# Designing a minibinder against a phage terminase small subunit

The site on the small terminase subunit from Aureliella helgolandensis posed a problem of mixed chemistry. Its helices presented arginines and lysine, whose charged tips sit on long, partly nonpolar stems, while nearby strands exposed valine and proline among polar neighbors. A binder had to accommodate both surfaces. All structures and outcomes described here were computed, and none was measured in an assay.

Target sequence: MSNLKAKTEAKLAEPKTLDETNILSGADILTADKLRAVPVVTHEWKAGSQVYVAELTADERDELEQSWGDYKRERDEEDGIGFRAWCAAYCICDASRNRTFIGRQVEAAETIGKKRGKTASRIFNTAARINGLTKADIDELEKN

Starting 90-residue binder: SEKEEEKEIAKEYALKVLKKEGIEVDEENISVFVEKDYDDDEFYVVVEVEADGETIVVTYEPEGEKIVALSNENGSLFKEYTKEEVEALQ

Backbone model:
Amino acid sequence: MSNLKAKTEAKLAEPKTLDETNILSGADILTADKLRAVPVVTHEWKAGSQVYVAELTADERDELEQSWGDYKRERDEEDGIGFRAWCAAYCICDASRNRTFIGRQVEAAETIGKKRGKTASRIFNTAARINGLTKADIDELEKN
Amino acid sequence: SEKEEEKEIAKEYALKVLKKEGIEVDEENISVFVEKDYDDDEFYVVVEVEADGETIVVTYEPEGEKIVALSNENGSLFKEYTKEEVEALQ
Repeated sequence: MSNLKAKTEAKLAEPKTLDETNILSGADILTADKLRAVPVVTHEWKAGSQVYVAELTADERDELEQSWGDYKRERDEEDGIGFRAWCAAYCICDASRNRTFIGRQVEAAETIGKKRGKTASRIFNTAARINGLTKADIDELEKN
Repeated sequence: SEKEEEKEIAKEYALKVLKKEGIEVDEENISVFVEKDYDDDEFYVVVEVEADGETIVVTYEPEGEKIVALSNENGSLFKEYTKEEVEALQ
């Protein structure tokens, strides 16, 4: 009863212009966001274990894509690391969002690409979801 | 559809497990996602709960040995349940 009344009244009061929505000021935009470290269960790799996956800044997202492009240009065509393992290696972090494999990206991606696919998929799916990587984005990144 | 049914099952299981762990949940702060293993057609369901500035993640694996797992972003919570254990909860 009470929830229905509130919903009905909210619908009838819906804004007719954008000035009734929360349009951010410049000061609001310059305030930093709190980025997440999202837990992902990794029990297939080790019983009772988990990792975290970083929500990236725009700069980190650019670095991920640029470093992937740089790696693809230099790798051996036959034994190359896939983007999914690359992205997982980039985004794995601790609970404070400190990325785990800084300075060890290629080693980590190669290792993850050789691990059980179900777990690597869960890590990558989390990274893609929280960072807004669409299927189209992923397909493009996986092309030569 | 089948994916929508699994979302409801996962949400129900997540709520039971969160209640068991003494975590109060506002249903407006729950998000449910169906995701697939890219190597096969198995899927799992992720229930994300935002509570007091912290993300709690409940993973439901219909086909796995560990069916429901909870963890939070600071690592102070990690629990695993079988389907039978969850279904025995109030």

The starting binder laid a five-stranded sheet and its loops across the site. Each step altered the running best and was compared with it.

## Step 1: Glu42Asp + Glu61Phe

Glu42Asp + Glu61Phe ranked better and became the running best. On binder strand 3, Glu61 had formed salt bridges with target Lys118 and Arg122 and a hydrogen bond with target His43, but lay near the like charge of target Glu44. Phe61 packed against His43 and Arg122 instead, while the shorter loop residue Asp42 lost its bridge to Lys118. Aromatic packing and relief of repulsion may have outweighed the lost polar bonds, though neither change was tested alone.

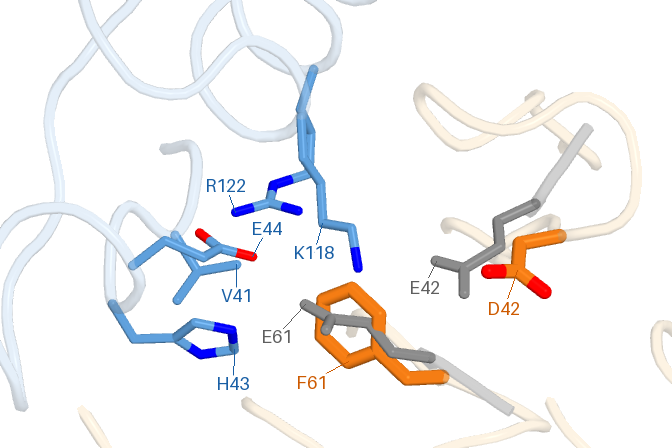
Glu61Phe + Glu42Asp near target Val41, His43, Glu44, Lys118 and Arg122, with old side chains gray, new ones orange and target residues blue. Each close-up shows one of several predicted models, with close polar atoms joined by dashes; the text follows the consensus of the predictions, so the two can differ.

## Step 2: Phe33Met + Thr59Ile

Phe33Met + Thr59Ile was predicted to impair binding severely and was dropped. On binder strand 1, Met33 lay against target Arg129 as Phe33 had. On strand 3, Ile59 grazed target Val41, much like the threonine, and also brushed target Arg122. A flat ring may suit arginine better, but such similar contacts hardly explained the large loss.

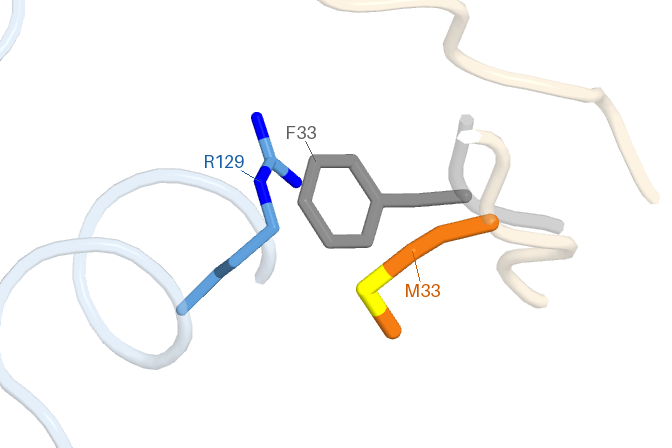
Phe33Met beside target Arg129.

## Step 3: Tyr44Phe

Tyr44Phe was predicted to be neutral and was not kept. Removing the hydroxyl from this strand 2 residue cost a hydrogen bond to target Asn125, while the ring stayed against target Arg122. That bond therefore seemed dispensable.

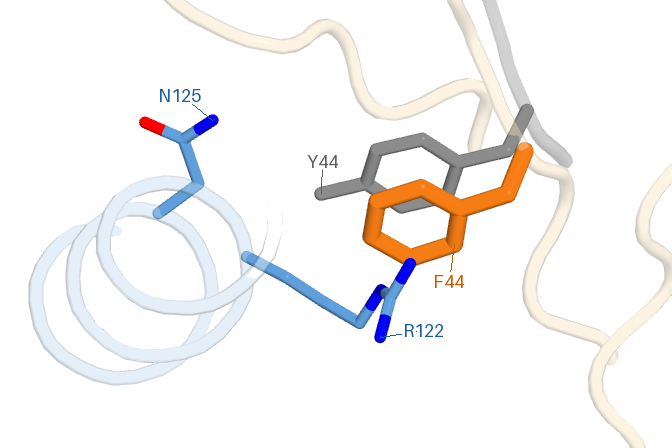
Tyr44Phe with target Arg122 and Asn125.

## Step 4: Val46Pro + Glu80Lys

With Val46Pro + Glu80Lys, predicted binding was far weaker, and the running best stood. Binder position 46 only brushed target Arg129 before and after, and Lys80 lost the marginal contact of Glu80 with target His43. Proline lacks a backbone amide hydrogen and may have disrupted strand 2, although the charge reversal on strand 5 could also have contributed.

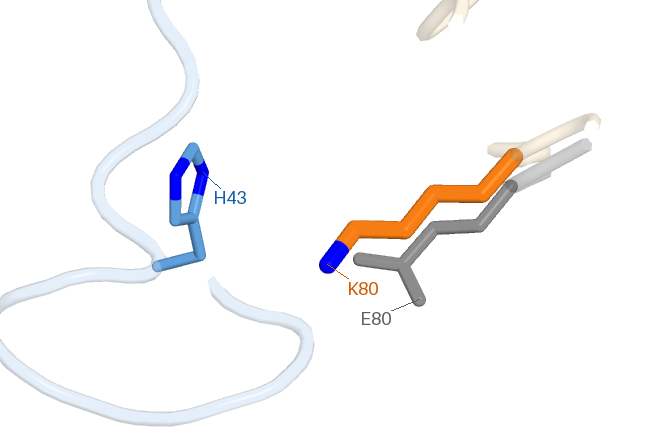
Glu80Lys near target His43.

## Step 5: Leu77Glu

Leu77Glu left the ranking essentially unchanged and was not adopted. Leu77, on binder strand 5, had only skimmed target Gln50, and the glutamate found no steady partner. The position appeared peripheral.

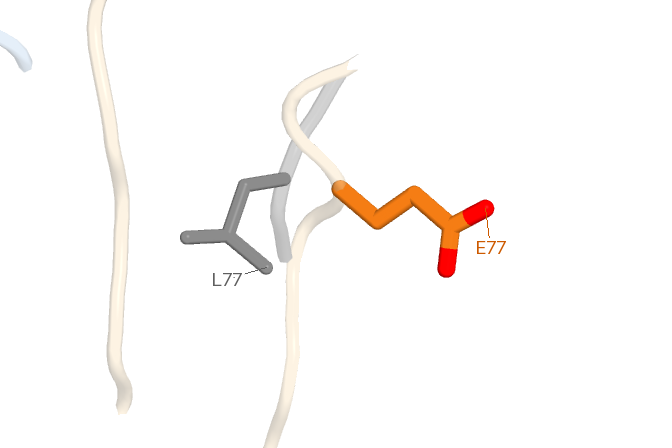
Leu77Glu, with no target residue close enough to be drawn.

## Step 6: Gly75Ala

Gly75Ala also ranked about level, so glycine stayed. The binder loop lost the backbone hydrogen bond from this position to target Tyr52, and alanine made no steady contact in its place, suggesting that the bond contributed little.

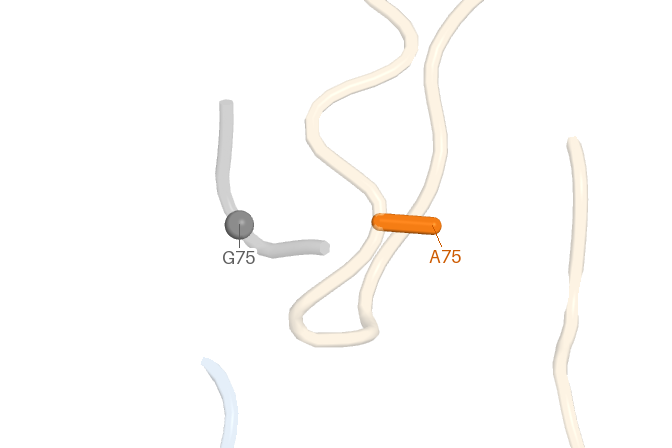
Gly75Ala, with the old binder laid onto the new pose and no target residue near enough to be drawn.

## Step 7: Leu70His

Leu70His was predicted to destabilize the complex and was rejected. Leu70, on binder strand 4, had no steady target contact, whereas histidine packed against target Pro39, Val40, Val41 and Gln50 and hydrogen-bonded to the glutamine. The added contacts did not explain the decline. One possibility was a cost for burying a polar ring against a largely nonpolar strand.

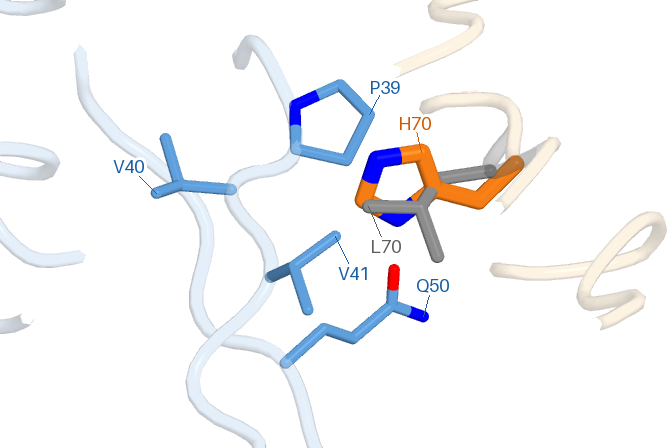
Leu70His beside target Pro39, Val40, Val41 and Gln50.

## Step 8: Leu70Tyr + Ser71Gln

Leu70Tyr + Ser71Gln ranked worse and was set aside. On binder strand 4, Tyr70 made no steady target contact, and Gln71 merely brushed target Gln50 as well as Pro39, which the serine had already skimmed. The extra bulk brought no firm packing, but the cause of the loss was unclear.

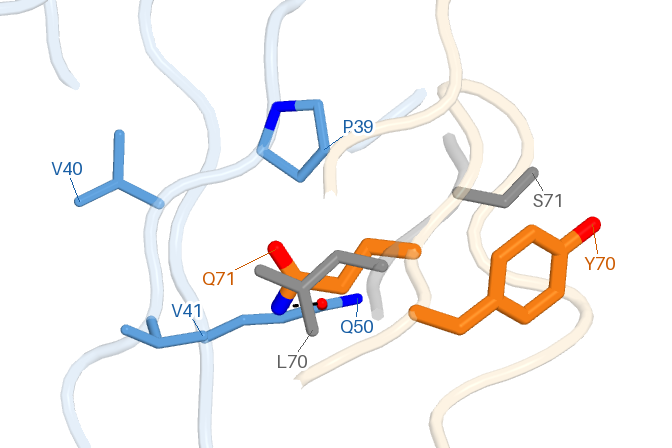
Leu70Tyr + Ser71Gln near target Pro39, Val40, Val41 and Gln50.

## Step 9: Tyr44Phe + Glu48Met + Leu70Phe

Tyr44Phe + Glu48Met + Leu70Phe ranked far worse and was discarded. The binder could not be placed reliably, so its new contacts were unknown. Tyr44Phe alone had been neutral, which pointed toward the other changes. Met48 removed the strand 2 charge that had bridged target Arg36 and Arg129, while Phe70 enlarged a strand 4 side chain that had lacked a steady partner.

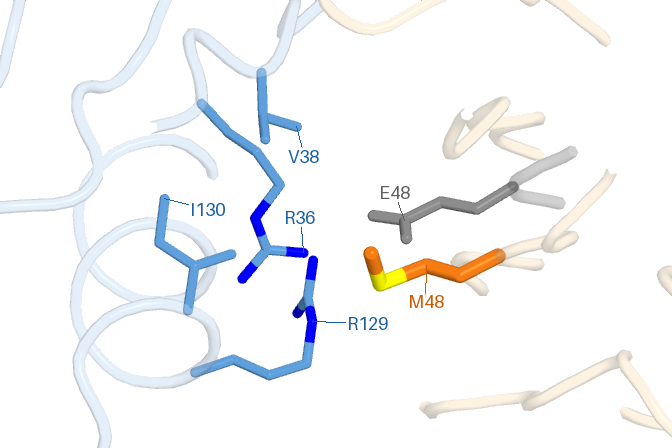
Glu48Met with target Arg36, Val38, Arg129 and Ile130.

## Step 10: Glu35Ala + Tyr38Asn + Leu70Met

Glu35Ala + Tyr38Asn + Leu70Met was predicted to be strongly deleterious and was not retained. On binder strand 1, Ala35 lost the salt bridge to target Arg129. In the following loop, Asn38 only grazed target Ser121, whereas the tyrosine had packed against target Gly117 and Lys118. Met70 gained packing on target Pro39, Val40, Val41 and Gln50, which may have been too little to offset those losses or may itself have been unfavorable.

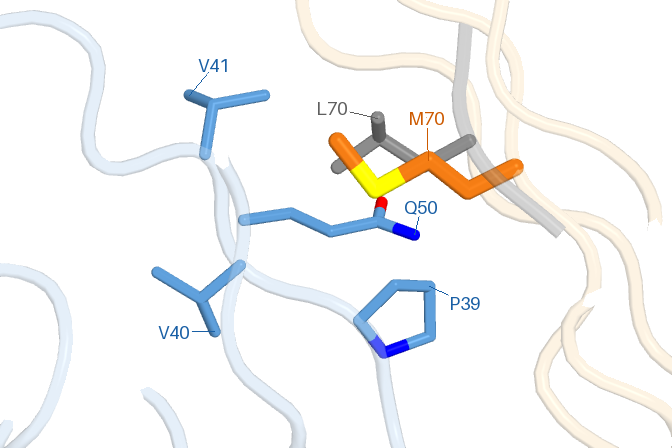
Leu70Met against target Pro39, Val40, Val41 and Gln50.

## Step 11: Phe33Tyr + Gly53Tyr + Leu70Thr

Predicted binding was weaker with Phe33Tyr + Gly53Tyr + Leu70Thr, leaving the running best in place. Binder Tyr33 preserved packing on target Arg129, the loop residue Tyr53 turned a glancing contact with target Lys34 into packing, and Thr70 met target Pro39 and Gln50. The binder's Gly75 bond to target Tyr52 vanished, but losing it had been tolerated before, so the contacts offered no clear explanation.

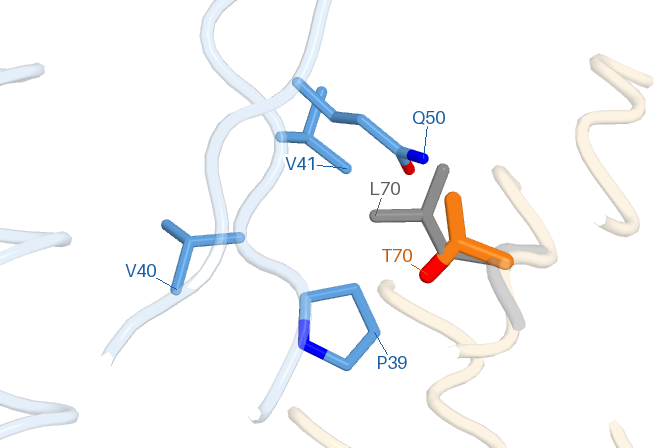
Leu70Thr near target Pro39, Val40, Val41 and Gln50.

## Step 12: Val68Ser

Val68Ser was predicted to improve binding and became the running best. Valine at this strand 4 position had no steady target contact, but serine sat against target Val41. Elsewhere, binder Thr59 packed on Val41, binder Asp40 formed a salt bridge with target Lys118, and the backbone bond to target Tyr52 passed from binder Gly75 to Ser71. Binder Tyr38 left target Gly117 and Lys118. The smaller side chain may have let the sheet settle differently.

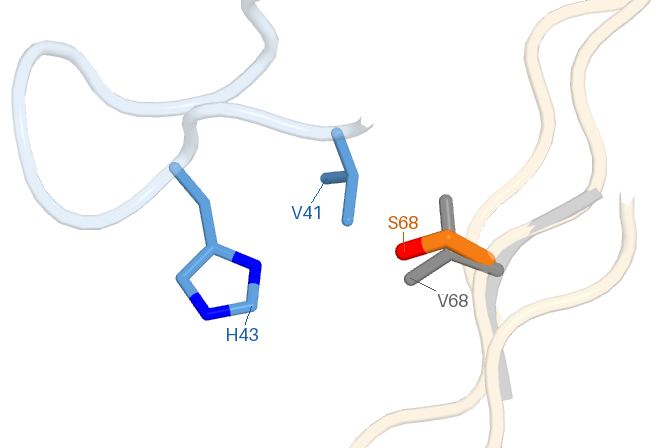
Val68Ser beside target Val41 and His43.

## Step 13: Asp42Trp + Glu50Tyr + Val57Phe

Asp42Trp + Glu50Tyr + Val57Phe ranked much worse and was abandoned. Binder Trp42 gained packing on target Lys118, and Phe57 on strand 3 reached target Val38 as well as Pro39. On strand 2, however, Tyr50 lost the salt bridge to target Arg36. The pose shifted, breaking the contact of binder Ser68 with target Val41 and the bridge from binder Asp40 to Lys118. Added bulk and lost negative charge were both plausible causes.

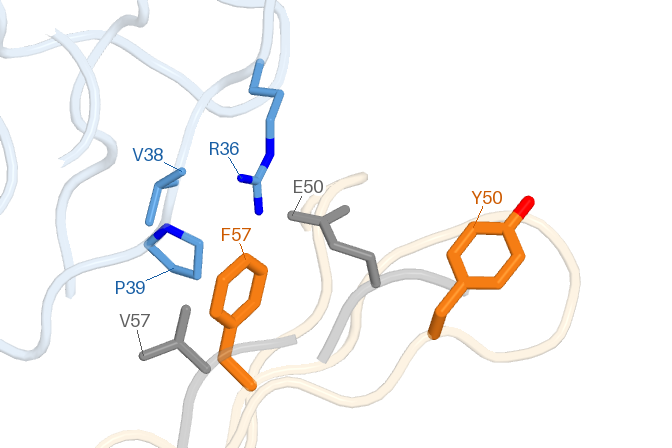
Val57Phe + Glu50Tyr with target Arg36, Val38 and Pro39.

## Step 14: Tyr38Phe + Lys66Leu + Ser68Val

Tyr38Phe + Lys66Leu + Ser68Val was predicted to stabilize the complex and was carried forward. Binder Tyr38 had rested on target Arg84 and Ser121, whereas Phe38 packed on Arg84 and target Phe124. In another binder loop, Leu66 met target His43, where lysine had no steady contact. Restoring Val68 gave up the serine's contact with target Val41, but binder Ala69 now packed there. Binder Asp42 gained a bridge to target Lys118, while binder Glu50 lost its bridge to target Arg36. Better nonpolar packing was a likely benefit, though no change was isolated.

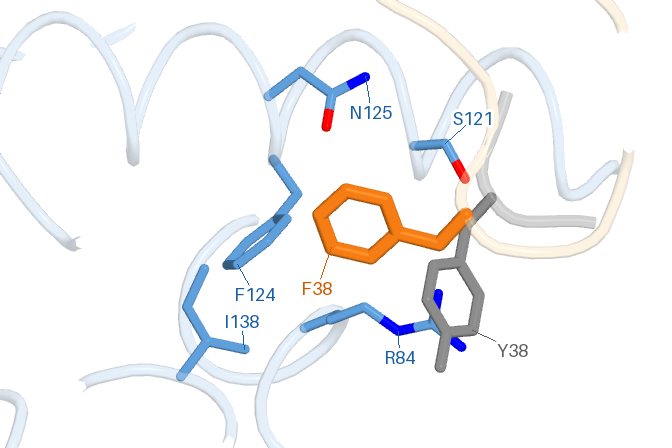
Tyr38Phe among target Arg84, Ser121, Phe124, Asn125 and Ile138.

## Step 15: Asp39Thr + Phe61His + Glu73Asp

Asp39Thr + Phe61His + Glu73Asp ranked far worse and was rejected. No dependable pose emerged. Binder Phe61 had packed against target Val41, His43 and Arg122, and the loop residue Glu73 had bridged to target Arg36 and lain against target Val38. A more polar ring or a shorter acid could have undermined these contacts. Binder Asp39 had no steady partner, but might have shaped its loop.

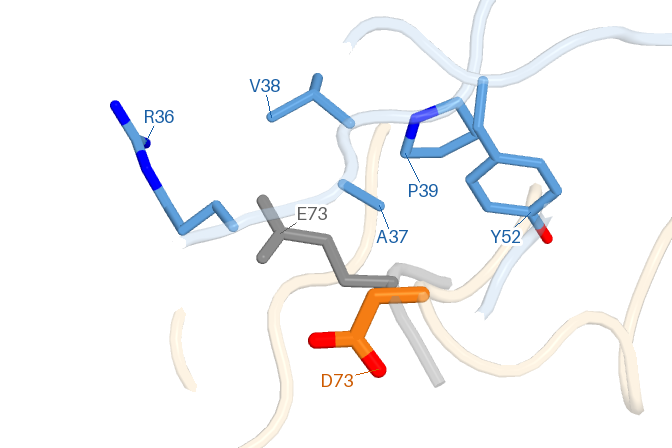
Glu73Asp near target Arg36, Ala37, Val38, Pro39 and Tyr52.

## Step 16: Glu35Thr + Asp42Val

Glu35Thr + Asp42Val was predicted to impair binding sharply and was not kept. Binder Glu35 and Asp42 had formed salt bridges with target Arg129 and Lys118, respectively. Thr35 packed on target Asn125 and Val42 on Lys118, but these uncharged contacts apparently could not replace the ion pairs.

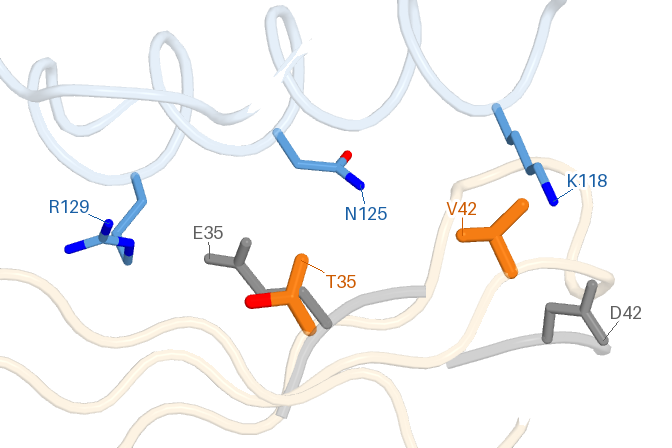
Glu35Thr + Asp42Val with target Lys118, Asn125 and Arg129.

## The resulting design

The design from step 14 was the overall best. It ranked far better than the start and had a confidently predicted interface. It carried Tyr38Phe + Glu42Asp + Glu61Phe + Lys66Leu, with position 68 back at valine.

Final sequence: SEKEEEKEIAKEYALKVLKKEGIEVDEENISVFVEKDFDDDDFYVVVEVEADGETIVVTYFPEGELIVALSNENGSLFKEYTKEEVEALQ

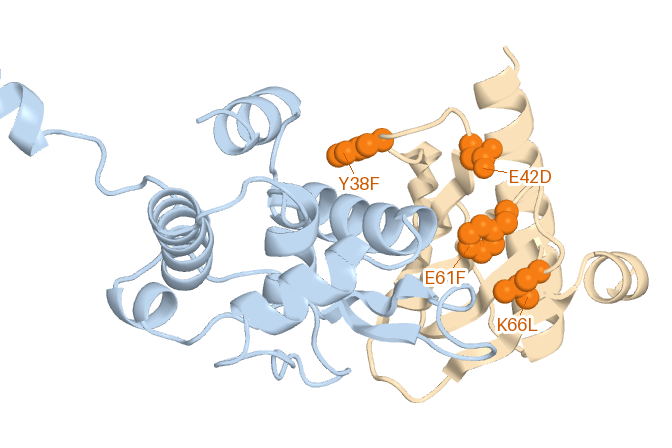
The whole final complex, with the target pale blue, the binder pale orange and side chains that differ from the start as orange spheres.

## What this target wants from a binder

The predictions favored nonpolar packing alongside well-placed acids. Binder Phe61 covered target Val41, His43 and Arg122, with binder Leu66 also on His43, and binder Phe38 met target Arg84 and Phe124. Rings at binder positions 33 and 44 lay against target Arg129 and Arg122, respectively, and the hydroxyl at 44 was optional. Binder Val57, Ala69, Ser71 and Phe78 fitted along the target strands bearing Pro39, Val41 and Gln50.

The favored acids were binder Glu35 and Glu48 for target Arg129, Glu48 and Glu73 for target Arg36, and Asp42 for target Lys118. Designs that neutralized binder position 35, 42 or 48 ranked far worse, though always with other changes present.

The predictions also argued for avoiding proline within the binder's sheet and for keeping binder Leu70, since every design that replaced it ranked worse, even those that gained contacts. Binder positions 75 and 77 tolerated the changes tried, but offered no predicted gain.